The target is diaminopimelate epimerase from Eubacteriales, possibly a single domain of it.

Target sequence: MGRAEVKSPISLTVDRETIVLTPVLVGNPQAVIFVDDVKAAPITTLGPKIERHEFFPDGVNVEFVQVLGENNLRMRVWERGSGITMACGTGACASAAAAIAAKYCRYDEPVLVELDGGRLDITIDTDNNVLMTGPAEFVYEGETIE

Starting minibinder sequence: QNRPRRFRVYKLPFGFDPSIPSKVKIGDSTVKLPPNKEEIDPEDSPFRIYEVNPKYTLLQDKDKQAYLVEFLD

Structure prediction before any mutation:
Amino acid sequence: MGRAEVKSPISLTVDRETIVLTPVLVGNPQAVIFVDDVKAAPITTLGPKIERHEFFPDGVNVEFVQVLGENNLRMRVWERGSGITMACGTGACASAAAAIAAKYCRYDEPVLVELDGGRLDITIDTDNNVLMTGPAEFVYEGETIE
Amino acid sequence: QNRPRRFRVYKLPFGFDPSIPSKVKIGDSTVKLPPNKEEIDPEDSPFRIYEVNPKYTLLQDKDKQAYLVEFLD
């Protein structure tokens, strides 16, 4: 379950437009779309149409991914059944996996994925095993009452 | 069994997914968390609970924010 399976990019017709996306399986189905500017991405118009596209009979999460630099991505997501969300951990993994397959990012090095709600570091090895890393922030200390 | 257990709670990065293998940094230490598919969803709890081992438990609230509970004894 900690593996990413990246498929070859495909072209889908949506409202007479050709959309190129990369299907990825990371626990559930993901569709990664590379864009020049994630802020201009048509999340609310294109996202739901891809989510419910016949190519994905069980639905799909739709990630709009901008390559910011070497091993650095910005994504926004239209989540299956939820719409726009501020974070999707499997979506971040799928975005990193698709970016590595497309040669925008490298295996065995942390890929920084910036989300609306924060950032995640994703490392994928050459066997496609996924590792999520980050800091833990102390909140409080307590005792059980048993 | 009558002895209270001391614990600390840590907030994990937003978007953190308990089903994905992870390494979490606590101060100078690093904690490996394997992917967890065995969850406990207690009735009347605000959290889903993912028992990792006797020392560590993962919690996820209704908003999908994850926390790490570290037992100190």
């Amino acid at each position: 379950m900690g593996r990413a399976e990246v498929k070859s990019p495909i072209s889908l017709t949506v409202d007479r437009e050709t959309i190129v996306l990369t299907p990825v399986l990371v626990g559930n189905p993901q569709a990664v779309i590379f864009v020049d500017d994630v802020k201009a991405a048509p999340i609310t118009t294109l996202g739901p149409k891809i989510e419910r596209h016949e190519f994905f009979p069980d639905g799909v999460n739709v990630e709009f991914v901008q390559v910011l630099g070497e091993n650095n991505l910005r994504m926004r997501v239209w989540e299956r059944g939820s719409g726009i969300t501020m974070a999707c951990g499997t979506g971040a993994c799928a975005s990193a996996a698709a970016a590595i397959a497309a040669k925008y990012c490298r295996y065995d090095e942390p890929v920084l994925v910036e989300l609306d709600g924060g950032r995640l570091d994703i490392t994928i090895d050459t066997d496609n095993n996924v590792l999520m890393t980050g800091p833990a922030e102390f909140v409080y200390e307590g005792e059980t009452i048993e | 069994q009558n002895r209270p257990r001391r614990f600390r709670v840590y907030k994990l990065p937003f978007g953190f997914d308990p089903s994905i293998p992870s390494k979490v940094k606590i101060g100078d230490s690093t904690v490996k968390l394997p992917p967890n598919k065995e969850e406990i969803d207690p009735e009347d709890s605000p959290f889903r609970i993912y028992e990792v081992n006797p020392k560590y438990t993962l919690l996820q609230d209704k908003d999908k924010q994850a926390y790490l509970v570290e037992f100190l004894d």

All structures and binding effects described here were computed, and none was measured.

## Mutant 1: P21 and V24

The starting binder, which served as the reference, received the swaps P21→I and V24→I. P21 had touched target G2 and made a backbone hydrogen bond with target M132, while V24 lay against target A136.

Predicted binding was reduced. I21 kept the bond but traded target G2 for L131, and I24 still met A136. Proline's rigidity may have helped shape the binder loop, although neither swap was tested alone.

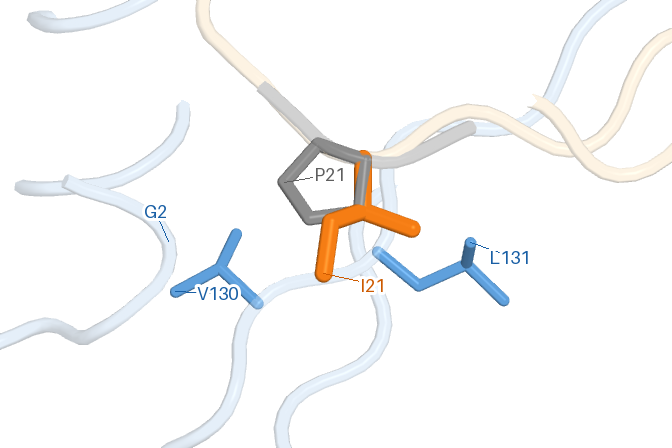
P21→I near target G2, V130 and L131, with the old side chain gray, the new one orange and target residues blue. Only one of the repeated predictions is pictured each time, with dashes for its possible hydrogen bonds; the description keeps to bonds found in a majority of the models.

## Mutant 2: R8 and D17

R8→T was paired with D17→S. Binder R8 had rested on target F138 and formed a salt bridge with E141; D17 only grazed target G89, T90 and M132.

The pair was predicted to be neutral, and the reference stood. T8 retained the F138 contact without the salt bridge, suggesting that this charge pair was dispensable.

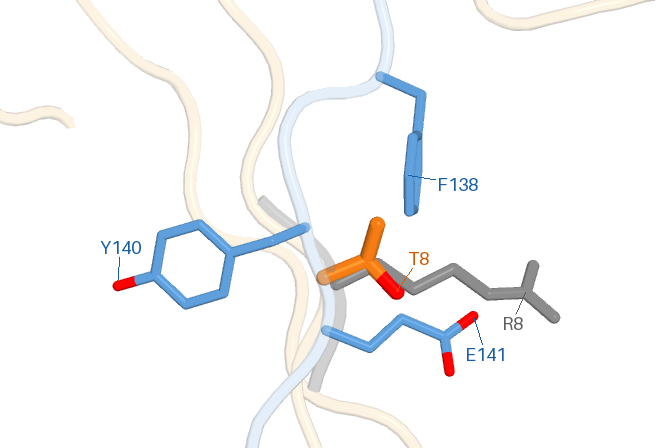
R8→T beside target F138, Y140 and E141.

## Mutant 3: I20, I26 and E38

The swaps were I20→L, I26→L and E38→L. Binder I20 had nestled against target T90, C93 and M132, I26 brushed target A136, and E38 had no lasting partner.

Predicted binding was unchanged. L20 held T90 and M132 but left C93, and binder G15 lost its backbone bond to target G89. The similarly sized leucine apparently served as well as isoleucine at position 20.

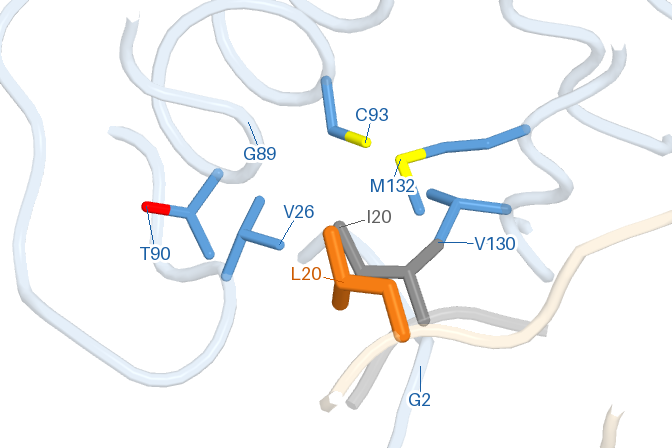
I20→L among target residues including T90, C93 and M132.

## Mutant 4: R3, F14 and K25

This mutant combined R3→P, F14→L and K25→D. Binder R3 had skimmed target E146, F14 contacted target M86, A87 and G117, and K25 made backbone bonds with target G134 and A136.

These swaps were predicted to be harmless but brought no gain. L14 gave up M86, so that contact seemed optional. D25 kept its bonds despite the reversed charge, as befits an interaction through the main chain.

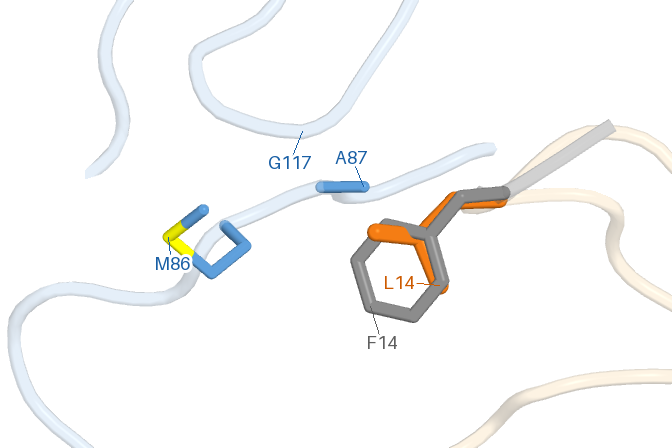
F14→L beside target M86, A87 and G117.

## Mutant 5: R8, G15 and S22

R8→A, G15→A and S22→N were made together. Binder R8 had engaged target F138 and E141, the G15 backbone bonded to target G89, and S22 sat against target M132.

Predicted binding was much weaker. The salt bridge and G89 bond disappeared, and binder positions 16, 20 and 22 loosened from M132, although F14 reached it. Because mutant 2 had tolerated losing the bridge, the other swaps were likelier causes. Glycine permits backbone angles that alanine disfavors, so A15 may have distorted the loop.

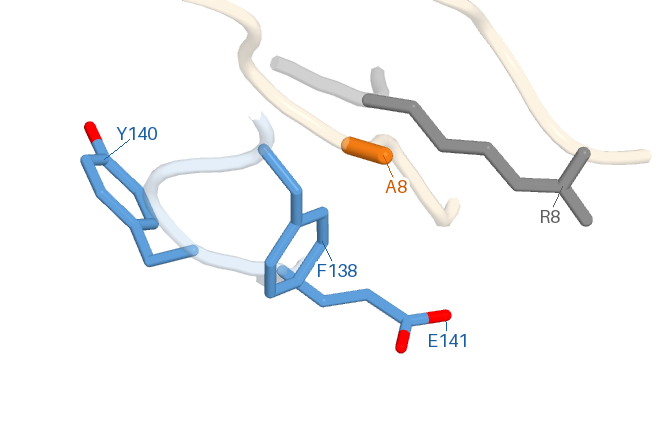
R8→A beside target F138, Y140 and E141.

## Mutant 6: Y10, D17 and I20

The binder received Y10→F, D17→S and I20→Y. Y10 had covered target A136, E137 and F138, D17 was marginal, and I20 met target T90, C93 and M132.

The combination was predicted to be deleterious. F10 preserved its contacts, while Y20 reached target G2 and V26 but left M132. With D17→S tolerated earlier, a poor fit of the bulky Y20 was plausible, though the missing hydroxyl at position 10 could also have mattered.

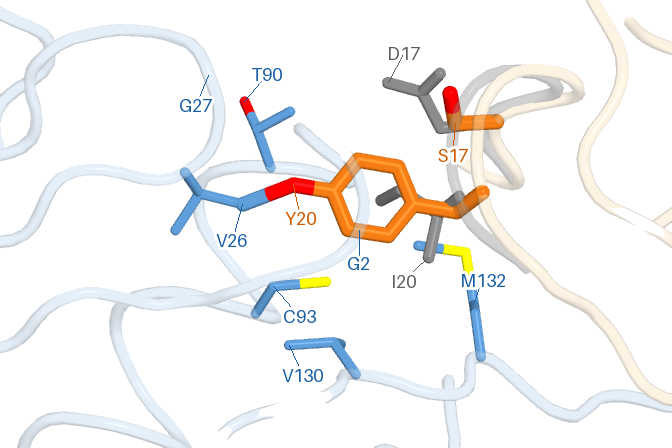
I20→Y and D17→S near target G2, V26, T90, C93 and M132.

## Mutant 7: R5, R6 and V24

Here the swaps were R5→F, R6→M and V24→M. The backbone of binder R5 had bonded to target T144, R6 touched target E143, and V24 met target A136.

Predicted binding stayed level. F5 kept the backbone bonds, M6 spread along target E141 to E143, and M24 shifted to target M132, T133 and G134. Neither arginine's charge appeared essential.

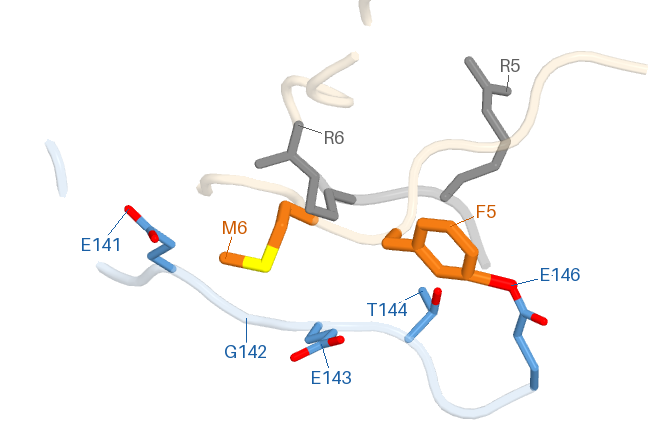
R5→F and R6→M along target E141 to T144 and E146.

## Mutant 8: K11, S22 and K23

K11→R accompanied S22→D and K23→E. Binder K11 had made a backbone bond with target E137, and S22 touched target M132. K23 lay on target L131, its backbone bonded to M132 and G134.

Weaker binding was predicted. R11 gained a salt bridge with E137 and contact with target V139, and E23 kept its partners, but D22 only grazed L131 and M132. Like asparagine before it, aspartate may have suited this nonpolar spot less well than the smaller serine.

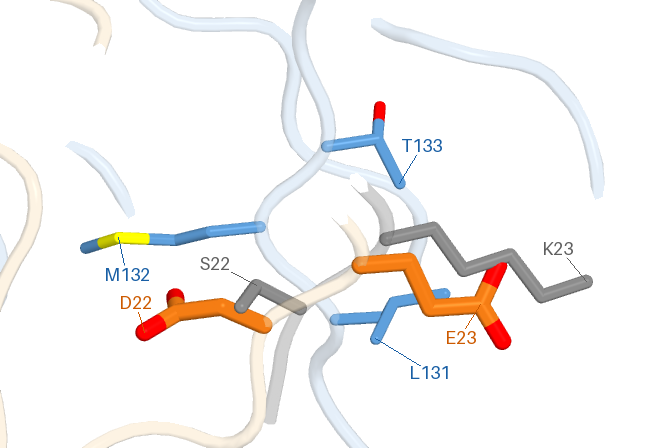
K23→E and S22→D beside target L131, M132 and T133.

## Mutant 9: N2 and P4

N2→Q and P4→M altered the binder's N-terminus, where N2 had brushed target E146 and P4 rested on target E143.

The predicted effect was neutral. Both new side chains reached target I145, and binder R3 gained a backbone bond with E146 while R5 lost a bond to T144. Contacts between chain ends, which are often mobile, probably counted for little.

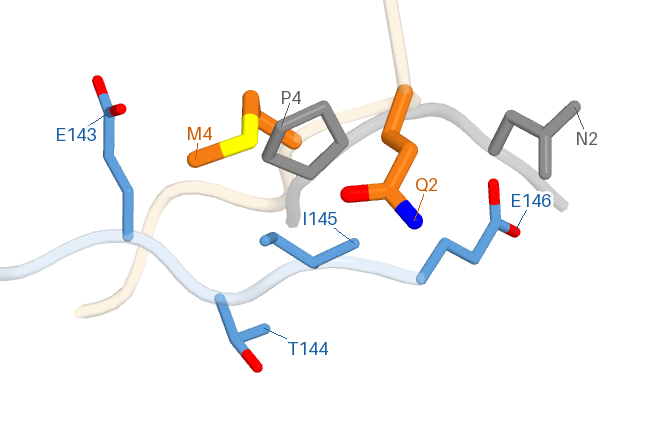
P4→M and N2→Q along target E143 to E146.

## Mutant 10: I20 and K32

I20→L returned, now with K32→Y. Binder I20 had contacted target T90, C93 and M132, whereas K32 had no persistent partner.

Predicted binding was improved, and this mutant became the reference. Y32 settled against target L131, L20 met target G89, T90 and M132, and binder P21 reached target V130, although the G15 bond to G89 was lost. Since I20→L had appeared in a neutral mutant, an aromatic ring covering the hydrophobic L131 was the likelier, though unproven, source of the gain.

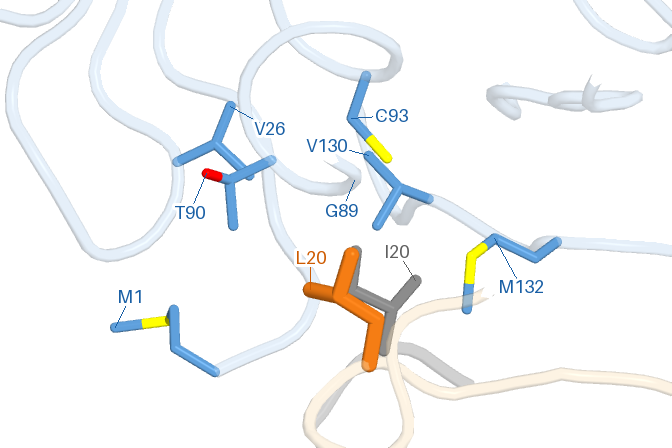
I20→L among target residues including G89, T90 and M132.

## Mutant 11: L12, G15 and D17

The new reference received L12→W, G15→W and D17→I. Binder L12 had touched target A136, G15 lay loosely near target A87, G89, L115 and L120, and D17 met target M132.

The set was predicted to be strongly deleterious. W12 moved to target L120, G134 and P135, I17 added G89 and T90, and W15 made only glancing contacts. Binder F14 left target M86 and G117 for L115, R119 and L120, suggesting that the added bulk had displaced the loop.

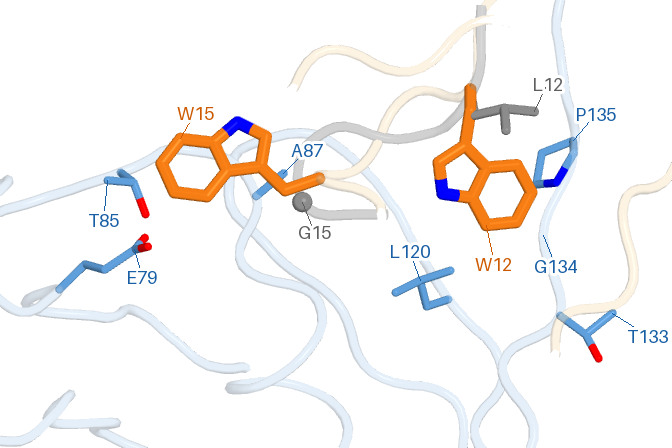
G15→W and L12→W near target E79, A87, L120, G134 and P135, with the old binder laid onto the new pose.

## Mutant 12: R8, V9 and G15

R8→K, V9→A and G15→H came together. Binder R8 had engaged target F138 and E141, V9 leaned on target Y140 with backbone bonds to V139 and Y140, and G15 made only light contacts.

Predicted binding fell. K8 lost the salt bridge, and A9 kept its bonds but lost the packing against Y140. H15 bonded to the target A87 backbone, yet binder F14 again left target M86 and G117. A shifted loop, poorer coverage of Y140 or both could have been responsible.

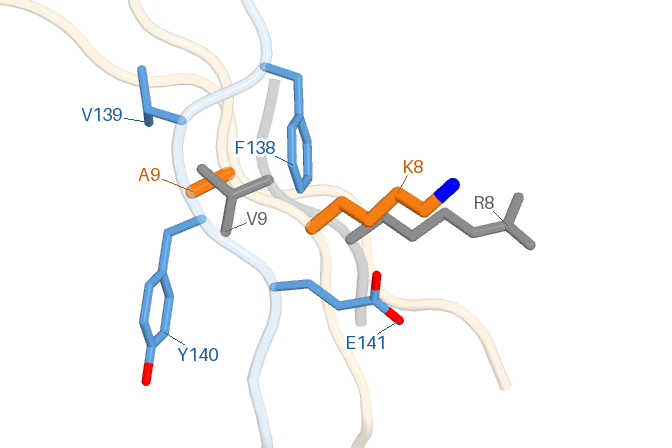
V9→A and R8→K along target F138 to E141.

## Mutant 13: F7, V24 and I26

The swaps were F7→Y, V24→E and I26→L. Binder F7 had lain across target Y140 and G142 to T144, while V24 skimmed target G134 and A136, and I26 skimmed A136.

This combination was predicted to be harmful. Y7 kept the same partners, E24 merely brushed G134, and binder F14 lost target G118. These small changes offered no clear explanation, though partly burying a new hydroxyl or carboxylate can be costly.

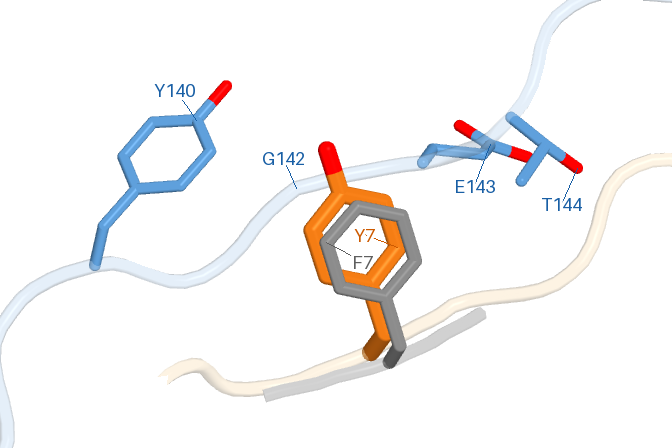
F7→Y against target Y140, G142, E143 and T144.

## Mutant 14: F14, F16 and V24

F14→L was combined with F16→I and V24→Y. Binder F14 had contacted target M86, A87, G117 and G118, F16 rested on target M132, and V24 grazed target G134 and A136.

Stronger binding was predicted, making this the reference. L14 kept A87 and G117, I16 kept M132, and Y24 lay against G134. Binder P13 gained target L120 and P135, and G15 recovered its bond to target G89, although K23 and K25 lost theirs to G134. Smaller side chains may have let the loop settle, but F14→L had brought no gain in mutant 4, so the credit belonged to the combination.

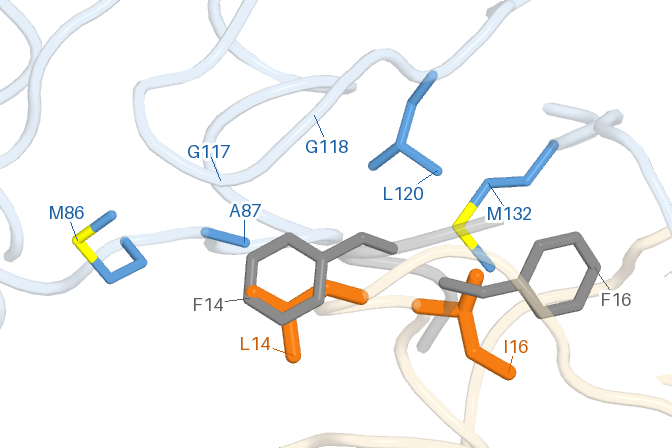
F14→L and F16→I near target M86, A87, G117, L120 and M132.

## Mutant 15: K64, F71 and L72

This reference received K64→R, F71→V and L72→I. Binder K64 had formed a salt bridge with target E79 and a hydrogen bond to the target A87 backbone. F71 and L72 brushed target T144 and E141, respectively.

No change in binding was predicted. R64 reproduced both interactions, suggesting that either long cationic side chain sufficed. V71 lost contact, while I72 met E141 more fully.

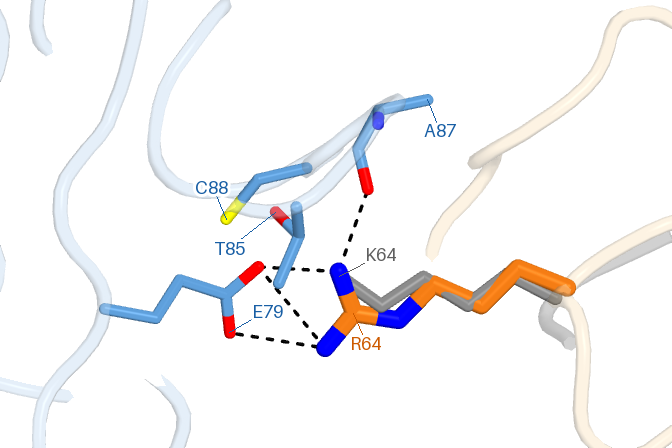
K64→R near target E79, T85, A87 and C88.

## Mutant 16: K23 and K25

K23→E and K25→D reversed two binder charges. K23 had touched target L131 and T133 with a backbone bond to M132, and K25 grazed target A136.

The reversals were predicted to be neutral. E23 lost T133 but kept L131 and the bond, and D25 stayed peripheral. Charge seemed unimportant here, which cast further suspicion on S22→D in mutant 8.

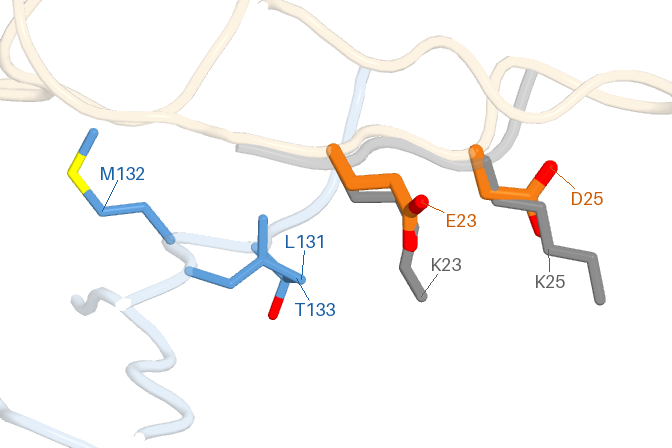
K23→E and K25→D beside target L131, M132 and T133.

## Mutant 17: P13 and Y24

P13→G was paired with Y24→W. Binder P13 had fitted against target L120, G134 and P135, and Y24 against G134.

Predicted binding was reduced. W24 added target T133, but G13 had no stable contact and binder L20 lost target M1. Removing proline probably cost both packing and loop rigidity, though the larger W24 could have contributed.

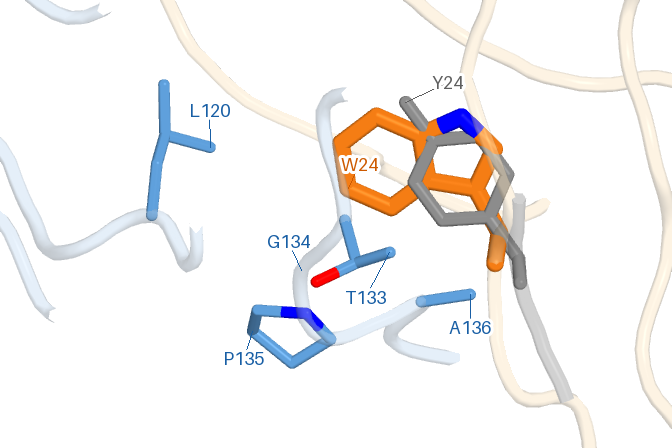
Y24→W near target L120 and T133 to A136.

## Mutant 18: L14, Y24 and D41

L14→F and Y24→V restored starting residues, alongside D41→P. Binder L14 had touched target A87 and G117, Y24 met target G134, and D41 had no steady partner.

A large loss of binding was predicted. V24 returned to target A136 and nearby backbone bonds re-formed, but F14 moved to target L120, G15 lost its bond to target G89, and I16 left target M132. Positions 14, 16 and 24 may have depended on one another, or P41 may have strained the binder's fold.

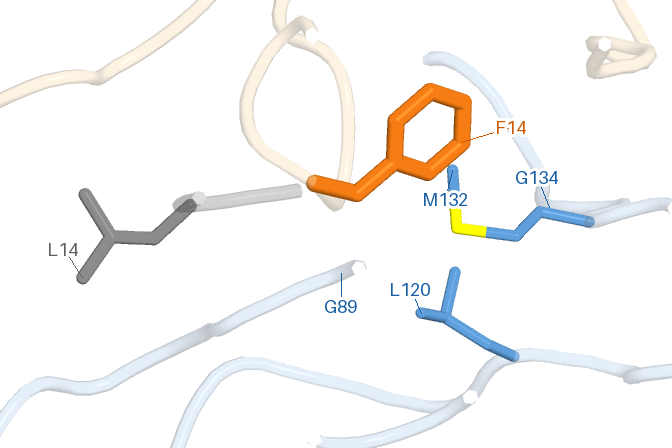
L14→F near target G89, L120, M132 and G134, with the old binder laid onto the new pose.

## What the predictions favor

Mutant 14 was the best design overall, carrying I20→L and K32→Y together with F14→L, F16→I and V24→Y. Its interface was modelled with confidence, and its predicted binding was stronger than that of the starting binder.

Final sequence: QNRPRRFRVYKLPLGIDPSLPSKYKIGDSTVYLPPNKEEIDPEDSPFRIYEVNPKYTLLQDKDKQAYLVEFLD

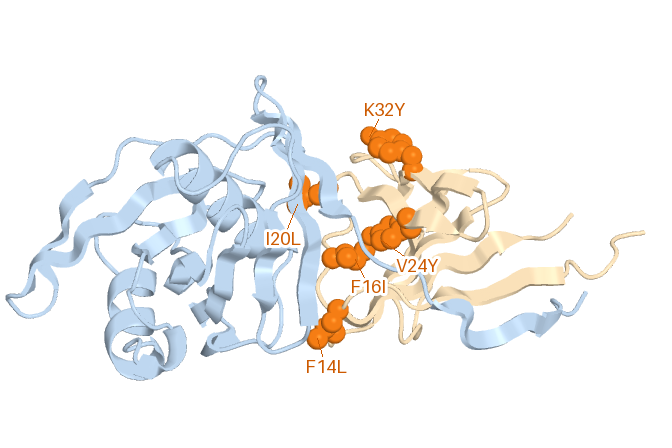
The final complex, with the target pale blue, the binder pale orange and side chains that differ from the start as orange spheres.

The predictions favor a binder strand paired through its backbone with target E137 to T144, with F7 and V9 covering target Y140 and an aromatic residue at binder position 10 over F138. In the following binder loop, they favor proline at 13, glycine at 15 and medium aliphatic side chains at 14, 16 and 20, meeting target A87, G117, L120, T90 and M132. P21 and a small S22 suit the stretch beside target M132. Tyrosines at binder positions 24 and 32 accompanied the predicted gains, and lysine or arginine at 64 complements target E79.

Charge appears negotiable at binder positions 5, 6, 8, 23 and 25, and extra contacts at the chain ends offer little. The predictions argue against replacing G15, P13 or P21, placing large aromatics at 12 or 20, or enlarging S22, although each warning rests on mutants with several swaps.